# A nanobody against an archaeal methylmalonyl-CoA epimerase

A phenylalanine set among the arginines of a helix marks this site on methylmalonyl-CoA epimerase from a Euryarchaeota archaeon. Nonpolar side chains from nearby loops and strands share the surface with charged ones.

Target sequence: MIGPAHHVGIAVKRLEDGVVPYRALGFEPASMEDIPSEGVRAAFLLAGGVQIELLESLRPDGVIARFIERRGEGLHHLAFATDDIRTAMTRLQTGGLELVDTEPRRGAHGRLVAFVHPRTAHGVLIELVQESALSRKPATQRD

Starting nanobody: QVQLQESGGGLVQAGGSLRLSCAASGNTFNLLLMGWYRQAPGKEREFVAAIDVWDDTDYADSVKGRFTISRDNAKNTVYLQMNSLKPEDTAVYYCASGDLLYWGQGTQVTVSS

In silico complex, binder last:
């Protein structure tokens, strides 16, 4: 099933500037890191149950930089959690949505991810995220 | 990880046409923006065209009106339709991810006068 919102990916020119409005809202970055495999630097802020993911391009002509050139800074993608990404992908295709990914791909920390194409989602790039069942449940580590 | 494989290069007379293809696989974040670059002997690699998943395109001035970039999302394939070819279009053409981290091996295009 597709669960709650997971994170919002936001394209910014510089992380240092991009965090400022969120600090004014009362949020601090929990972490910042380079993700060279995706050509970005990211800042992660927890806003209740939803993560805000600020993305700065590592190169002037990368994915995020090109997005900003054409569309400005702002919302890049919206992510939703699922406990069964393969079933979710099938249901979305049956419902008439086009997927960018033909199979789930691996993300950080054992996650599985897949993009939904913006063509059939009113121009919104959507990401499905299945968290690893093994890495985040402290109940399996208690008496 | 991304893998890119170009095809469709060859020898063509001036005024002719070729269609290049780039088959892509791997991490689709890197594939949200795809581009074509070219390098003639003794010259620096130069930008030709790019396309993103929102179908926004960009072209080098030297190819505008002659070249068309497109993508087939179901096949994860990007195309470069090259029309009205000139001898100065002779180069090795490379497919690249938009962040320029991943490149194909290149395909030779030779335009004879």
């Amino acid at each position: 099933m597709i669960g709650p919102a997971h994170h919002v990916g936001i394209a910014v020119k510089r992380l240092e500037d991009g965090v400022v409005p969120y600090r004014a809202l009362g949020f601090e970055p929990a972490s910042m890191e380079d993700i060279p495999s995706e050509g970005v630097r990211a800042a992660f802020l927890l806003a209740g149950g939803v993560q805000i993911e600020l993305l700065e391009s590592l190169r002037p002509d990368g994915v995020i930089a090109r997005f900003i050139e054409r569309r400005g800074e702002g919302l890049h993608h919206l992510a939703f959690a699922t406990d069964d990404i393969r079933t979710a992908m099938t249901r979305l295709q049956t419902g008439g949505l086009e997927l960018v990914d033909t199979e789930p791909r691996r993300g950080a920390h054992g996650r599985l991810v897949a993009f939904v194409h913006p063509r059939t989602a009113h121009g919104v790039l959507i990401e499905l995220v299945q968290e690893s069942a093994l890495s985040r449940k402290p109940a399996t580590q208690r008496d | 990880q991304v893998q890119l494989q170009e095809s469709g290069g060859g020898l063509v007379q001036a005024g002719g046409s070729l269609r290049l293809s780039c088959a892509a696989s791997g991490n689709t974040f890197n594939l949200l923006l795809m581009g074509w670059y070219r390098q003639a002997p003794g010259k620096e690699r130069e930008f030709v065209a790019a396309i993103d998943v929102w179908d926004d395109t960009d072209y080098a001035d030297s190819v505008k009106g002659r070249f068309t970039i497109s993508r087939d999302n179901a096949k994860n394939t990007v195309y470069l339709q090259m029309n009205s070819l000139k001898p100065e279009d002779t180069a090795v053409y490379y497919c690249a991810s938009g962040d320029l981290l991943y490149w194909g091996q290149g395909t030779q295009v030779t335009v004879s006068s």

All structures and binding effects described here were inferred by computation, not observed in experiments. Residues are numbered sequentially along each chain rather than by an antibody scheme.

## CDR2 and its neighbouring loops

Round 1 made the substitution Trp54→Phe in the binder's CDR2. The tryptophan had rested against target Phe67, Arg71, His76, Pro118, Gly123 and Leu125, with a hydrogen bond to the Gly123 backbone. The modelled interface improved, and this became the running best. Phenylalanine gave up the hydrogen bond but kept Phe67, Arg71, Pro118 and Leu125, while the backbone of binder Val53 gained a hydrogen bond to target His117. The smaller ring may have let the loop settle better.

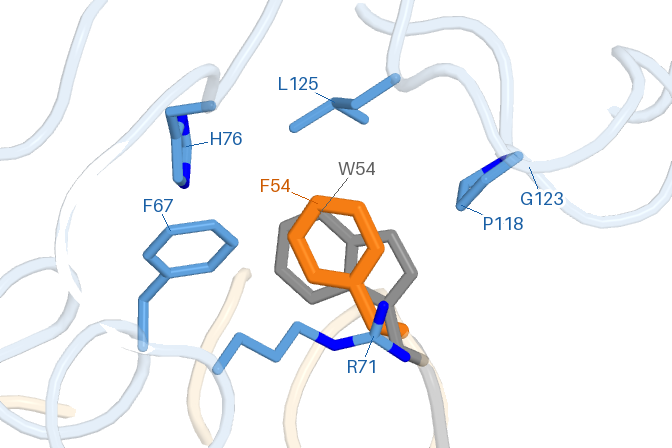
Trp54→Phe, with the old side chain gray, the new one orange, and target residues including Phe67, Pro118 and Leu125 blue. The close-ups each come from a single predicted structure, whose polar contacts are dashed; a bond that most other predictions lack is treated as absent in the text.

Round 2 tried Gly98→Val in CDR3, where glycine had only grazed target Asp61 and Gly62. This was predicted to weaken binding. Valine met Asp61, but binder Leu100 lost that contact, and binder Phe29 and Leu32 lost target Ile64 and Val63, respectively. The added bulk probably displaced its neighbours.

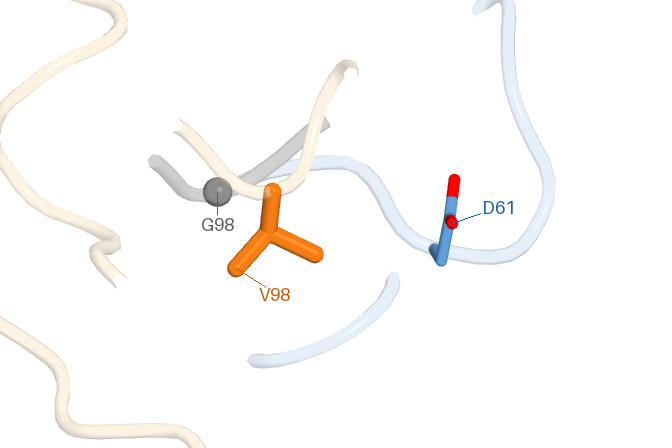
Gly98→Val beside target Asp61.

In round 3, Phe29→Arg replaced a CDR1 ring that had touched target Glu38, Val40, Val63 and Ile64. By the model, the variant was less likely to bind. Arginine kept none of those contacts and lay near target Arg105, suggesting that lost nonpolar packing and charge repulsion both counted against it.

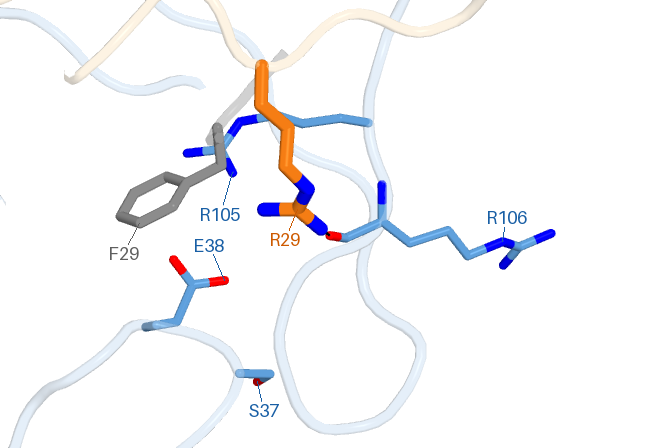
Phe29→Arg near target Glu38 and Arg105, with the old binder laid onto the new pose.

Round 4 returned to CDR2 with Phe54→Leu, exchanging the ring that lay against target Phe67, Arg71, Pro118 and Leu125. The modelled interaction got much weaker, so Phe54 stayed. Leucine lost only Leu125 from that set, but it probably filled the space less well than a flat ring.

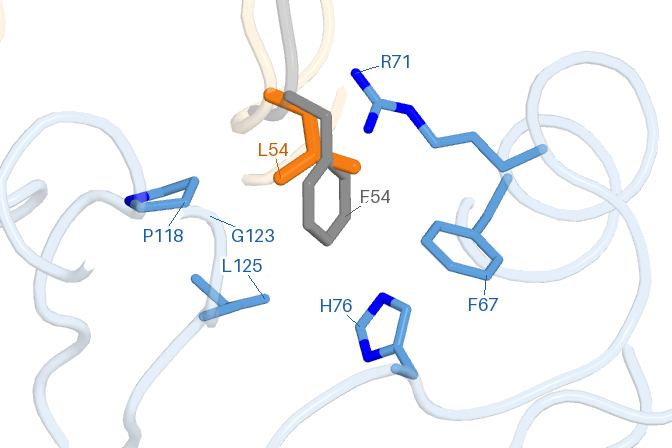
Phe54→Leu among target Phe67, Arg71, Pro118 and Leu125.

## Along the target helix

Round 5 introduced Asp58→Phe in CDR2. The aspartate had formed a salt bridge with target Arg66 while sitting close to the like charge of Glu69. The substitution was predicted to strengthen binding greatly and was carried forward. The ring lay against target Arg66, Glu69 and Arg70, and binder Asp99 picked up target Gly39. Long charged side chains have nonpolar stems, and covering these while removing a repulsion plausibly outweighed the lost salt bridge.

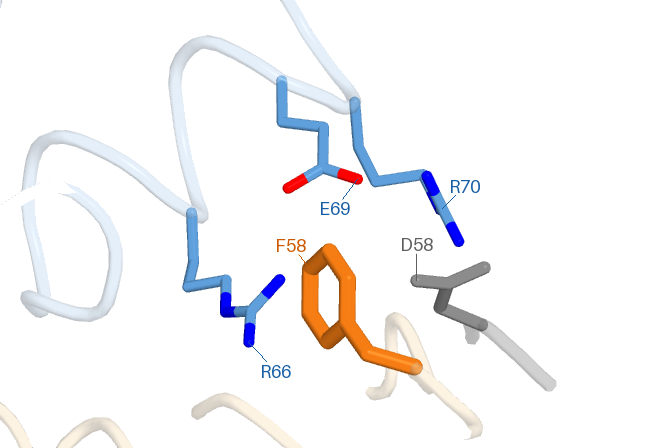
Asp58→Phe beside target Arg66, Glu69 and Arg70.

Leu33→Ile, in round 6, altered a CDR1 residue in contact with target Gly62, Val63 and Arg66. It was predicted to be harmless but no real help, and the running best kept leucine. Isoleucine held Val63 and Arg66, so the Gly62 contact appeared dispensable.

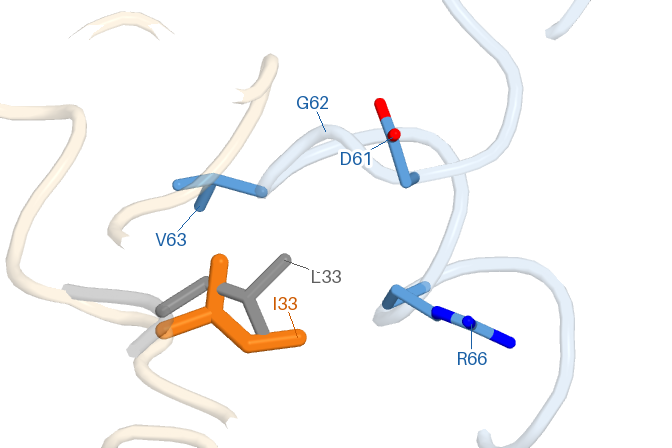
Leu33→Ile with target Gly62, Val63 and Arg66.

Round 7, Phe58→Tyr, added a hydroxyl to the binder ring covering target Arg66, Glu69 and Arg70. The modelled interface deteriorated. Tyrosine retained those partners and added a hydrogen bond to the Arg66 backbone, so the contacts did not explain the result.

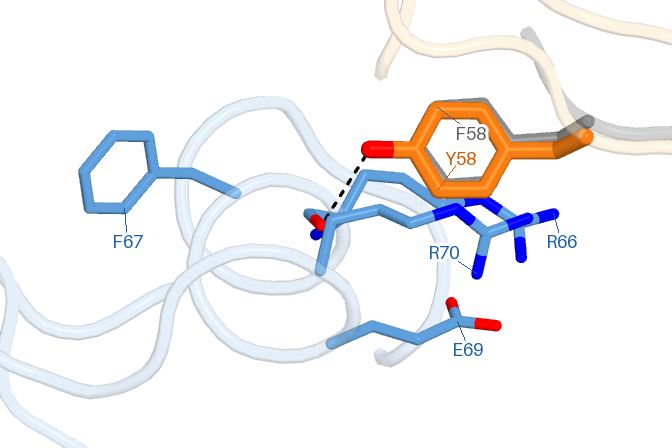
Phe58→Tyr alongside target Arg66, Glu69 and Arg70.

Round 8 tested Phe54→Thr. In the running best, this binder ring touched target Phe67, Arg71, His76, Pro118 and Leu125. The model made the variant far less likely to bind. Threonine reached only Pro118 and presumably left the pocket largely empty, despite a new hydrogen bond elsewhere between binder Tyr37 and target Asp61.

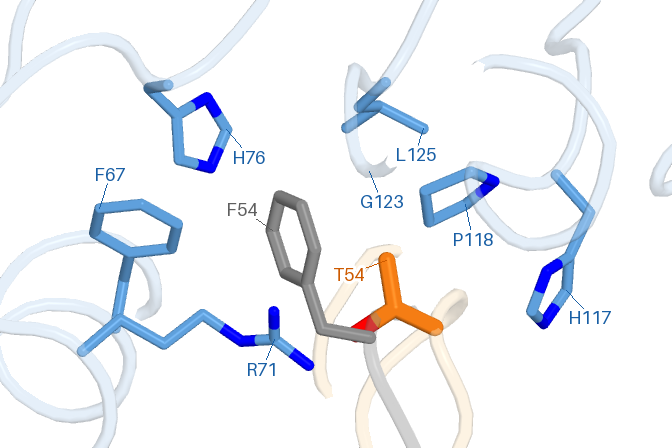
Phe54→Thr among target Phe67, Arg71, His76, Pro118 and Leu125.

In round 9, Asp56→Glu lengthened a CDR2 acid that had leaned on target Arg70 and formed a salt bridge with target Arg71. The change was predicted to be harmful. Glutamate paired with both arginines, while binder Asp99 lost target Gly39. The extra salt bridge may not have repaid the cost of ordering a more flexible side chain.

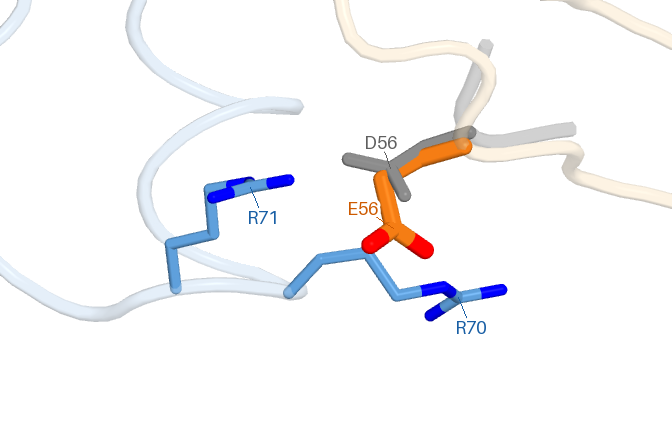
Asp56→Glu with target Arg70 and Arg71.

## Polar positions in CDR1 and CDR2

Round 10 made Asn30→Thr in CDR1, where asparagine had hydrogen-bonded to the backbone of target Ser37. The modelled interaction got stronger, and Thr30 joined Phe54 and Phe58 in the running best. Threonine traded that bond for contact with target Glu38. Its compact, branched shape may have fitted this loop better.

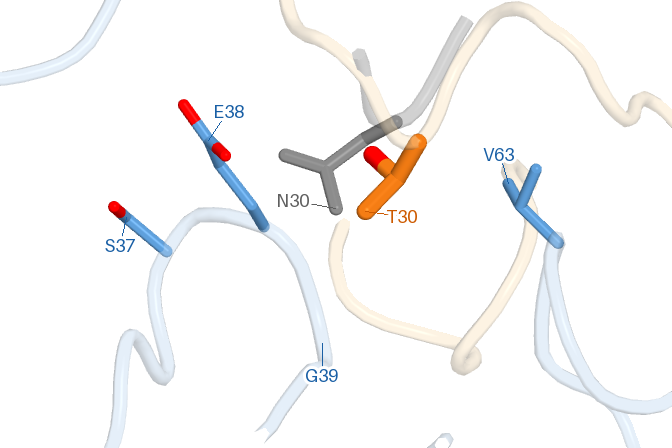
Asn30→Thr near target Ser37, Glu38 and Gly39.

Asp56→Tyr followed in round 11, replacing the binder acid that touched target Arg70 and paired with target Arg71. Binding was predicted to weaken. Tyrosine lay against both arginines and hydrogen-bonded to Arg71, but probably could not make up for the missing charge. The binder's own Arg71, in the framework, also came near the like charge of target Arg105.

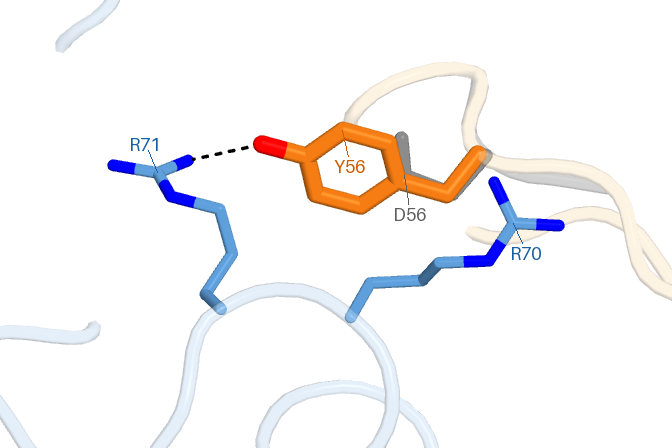
Asp56→Tyr with target Arg70 and Arg71.

Round 12 brought Thr28→Tyr to CDR1, at a residue whose backbone had hydrogen-bonded to target Arg105. The resulting design was less likely to bind, by the model. Tyrosine touched target Arg105, Val113 and Phe115, but the hydrogen bond disappeared, perhaps because the backbone moved to accommodate the ring.

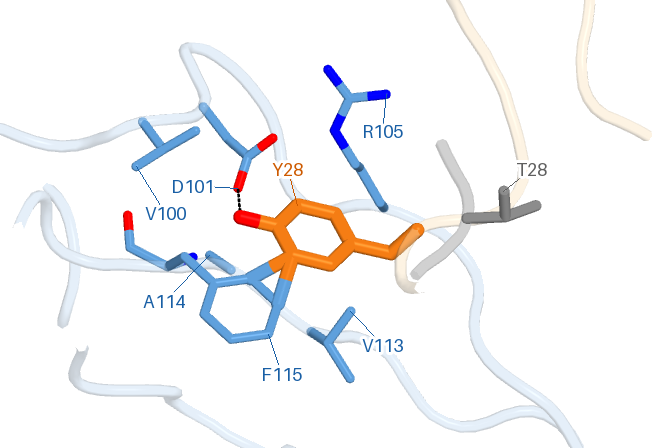
Thr28→Tyr near target Arg105, Val113 and Phe115.

## Nonpolar side chains across the CDRs

Round 13 placed Phe54→Ile in CDR2, where the ring had met target Phe67, Arg71, His76, Pro118 and Leu125. The modelled interface deteriorated. Isoleucine kept Phe67, Pro118 and Leu125, but binder Val53 lost its hydrogen bond to target His117, and binder Phe29 lost target His76. Like leucine and threonine, it seemed unable to fill the pocket as the ring had.

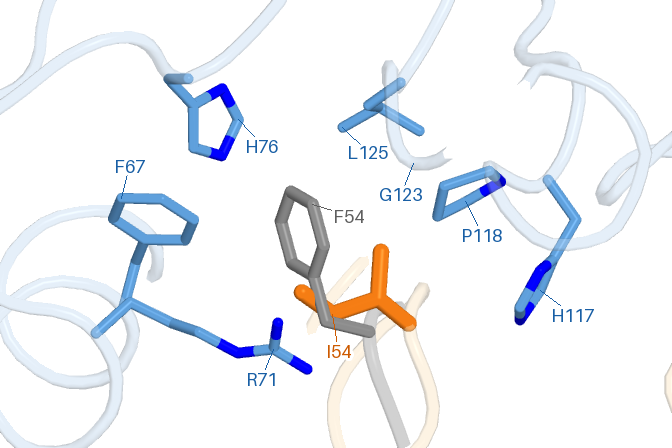
Phe54→Ile among target Phe67, His76, Pro118 and Leu125.

In round 14, Leu32→Val shortened a CDR1 side chain resting on target Val63 and Phe115. This was predicted to be very harmful. Valine still touched both, but binder Phe29 came away from target Val63, Ile64 and His76. Leucine may therefore have helped hold that nearby ring in place.

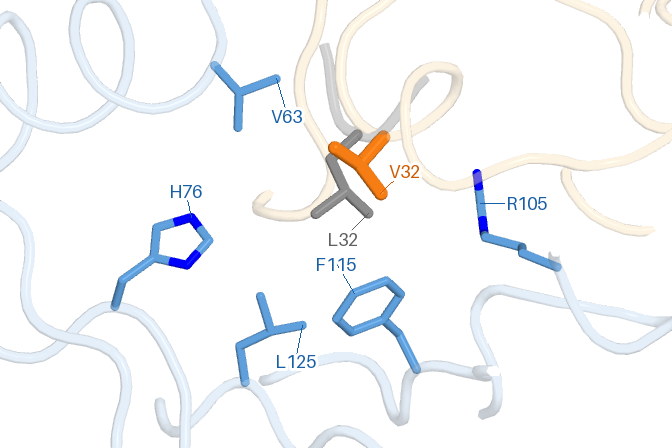
Leu32→Val with target Val63, His76 and Phe115.

Round 15 applied Leu101→Val to a CDR3 residue that had lain against target Ser37. The modelled interaction got weaker. Valine merely brushed target Pro36, and binder Asp99 lost its backbone hydrogen bonds to target Arg59 and Asp61, along with its Gly62 contact. The longer leucine probably helped position CDR3.

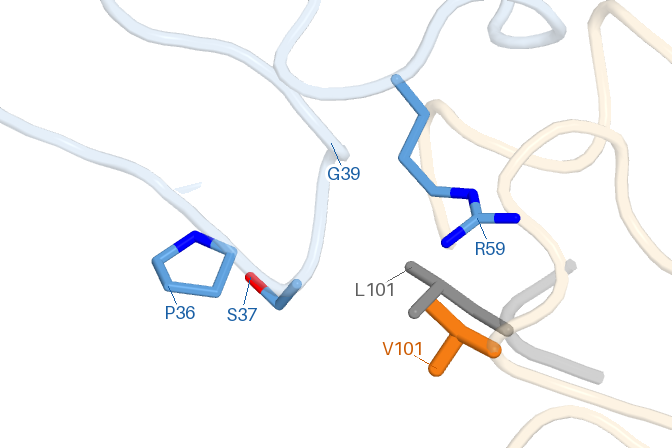
Leu101→Val near target Pro36, Ser37 and Arg59.

Round 16 tried Leu33→Phe in CDR1, where leucine had touched target Gly62, Val63 and Arg66. The substitution was predicted to weaken binding sharply. Phenylalanine kept Val63 and Arg66, as isoleucine had, but binder Asp99 lost its backbone hydrogen bond with target Asp61. The ring may have been too bulky for this spot.

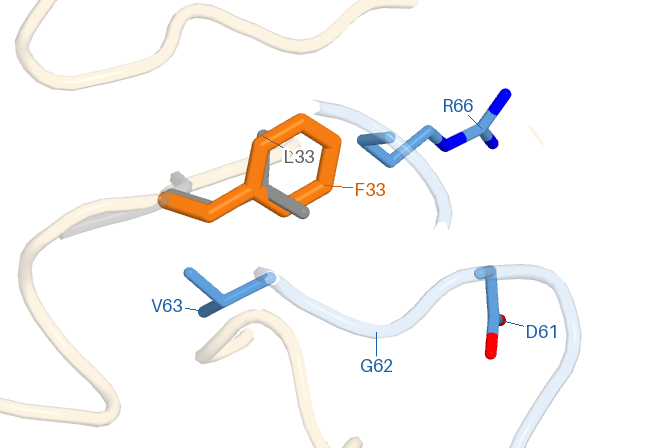
Leu33→Phe beside target Asp61, Gly62, Val63 and Arg66.

## The interface as a whole

The best design overall came from round 10 and carried Asn30→Thr, Trp54→Phe and Asp58→Phe. By the model, it was far more likely to bind than the starting nanobody, and its interface was predicted with confidence.

Final nanobody: QVQLQESGGGLVQAGGSLRLSCAASGNTFTLLLMGWYRQAPGKEREFVAAIDVFDDTFYADSVKGRFTISRDNAKNTVYLQMNSLKPEDTAVYYCASGDLLYWGQGTQVTVSS

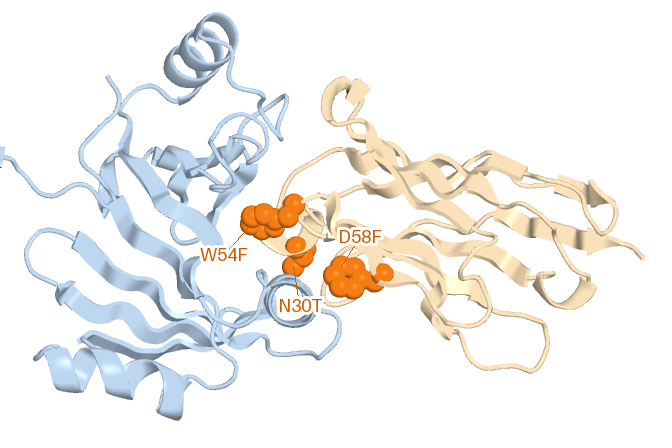
The final complex, with the target pale blue, the binder pale orange, and the side chains that differ from the start as orange spheres.

The predictions favored two phenylalanines in the binder's CDR2: Phe54 in the pocket formed by target Phe67, Pro118 and Leu125, and Phe58 across the stems of target Arg66, Glu69 and Arg70. Between them, they preferred the short acid Asp56, paired with target Arg71. In CDR1 they favored nonpolar Phe29 and Leu32 around target Val63, leucine or isoleucine at 33, and threonines at 28 and 30. In CDR3, Gly98 and Leu101 each fared better than valine.

The predictions argued against tryptophan or the smaller nonaromatic residues tried at binder position 54, arginine at 29, valine at 32, tyrosine at 58, and rings at 28, 33 or 56. An extra hydrogen bond or salt bridge was no guarantee of stronger predicted binding, and side chains that fitted without disturbing neighbouring contacts appeared to matter more.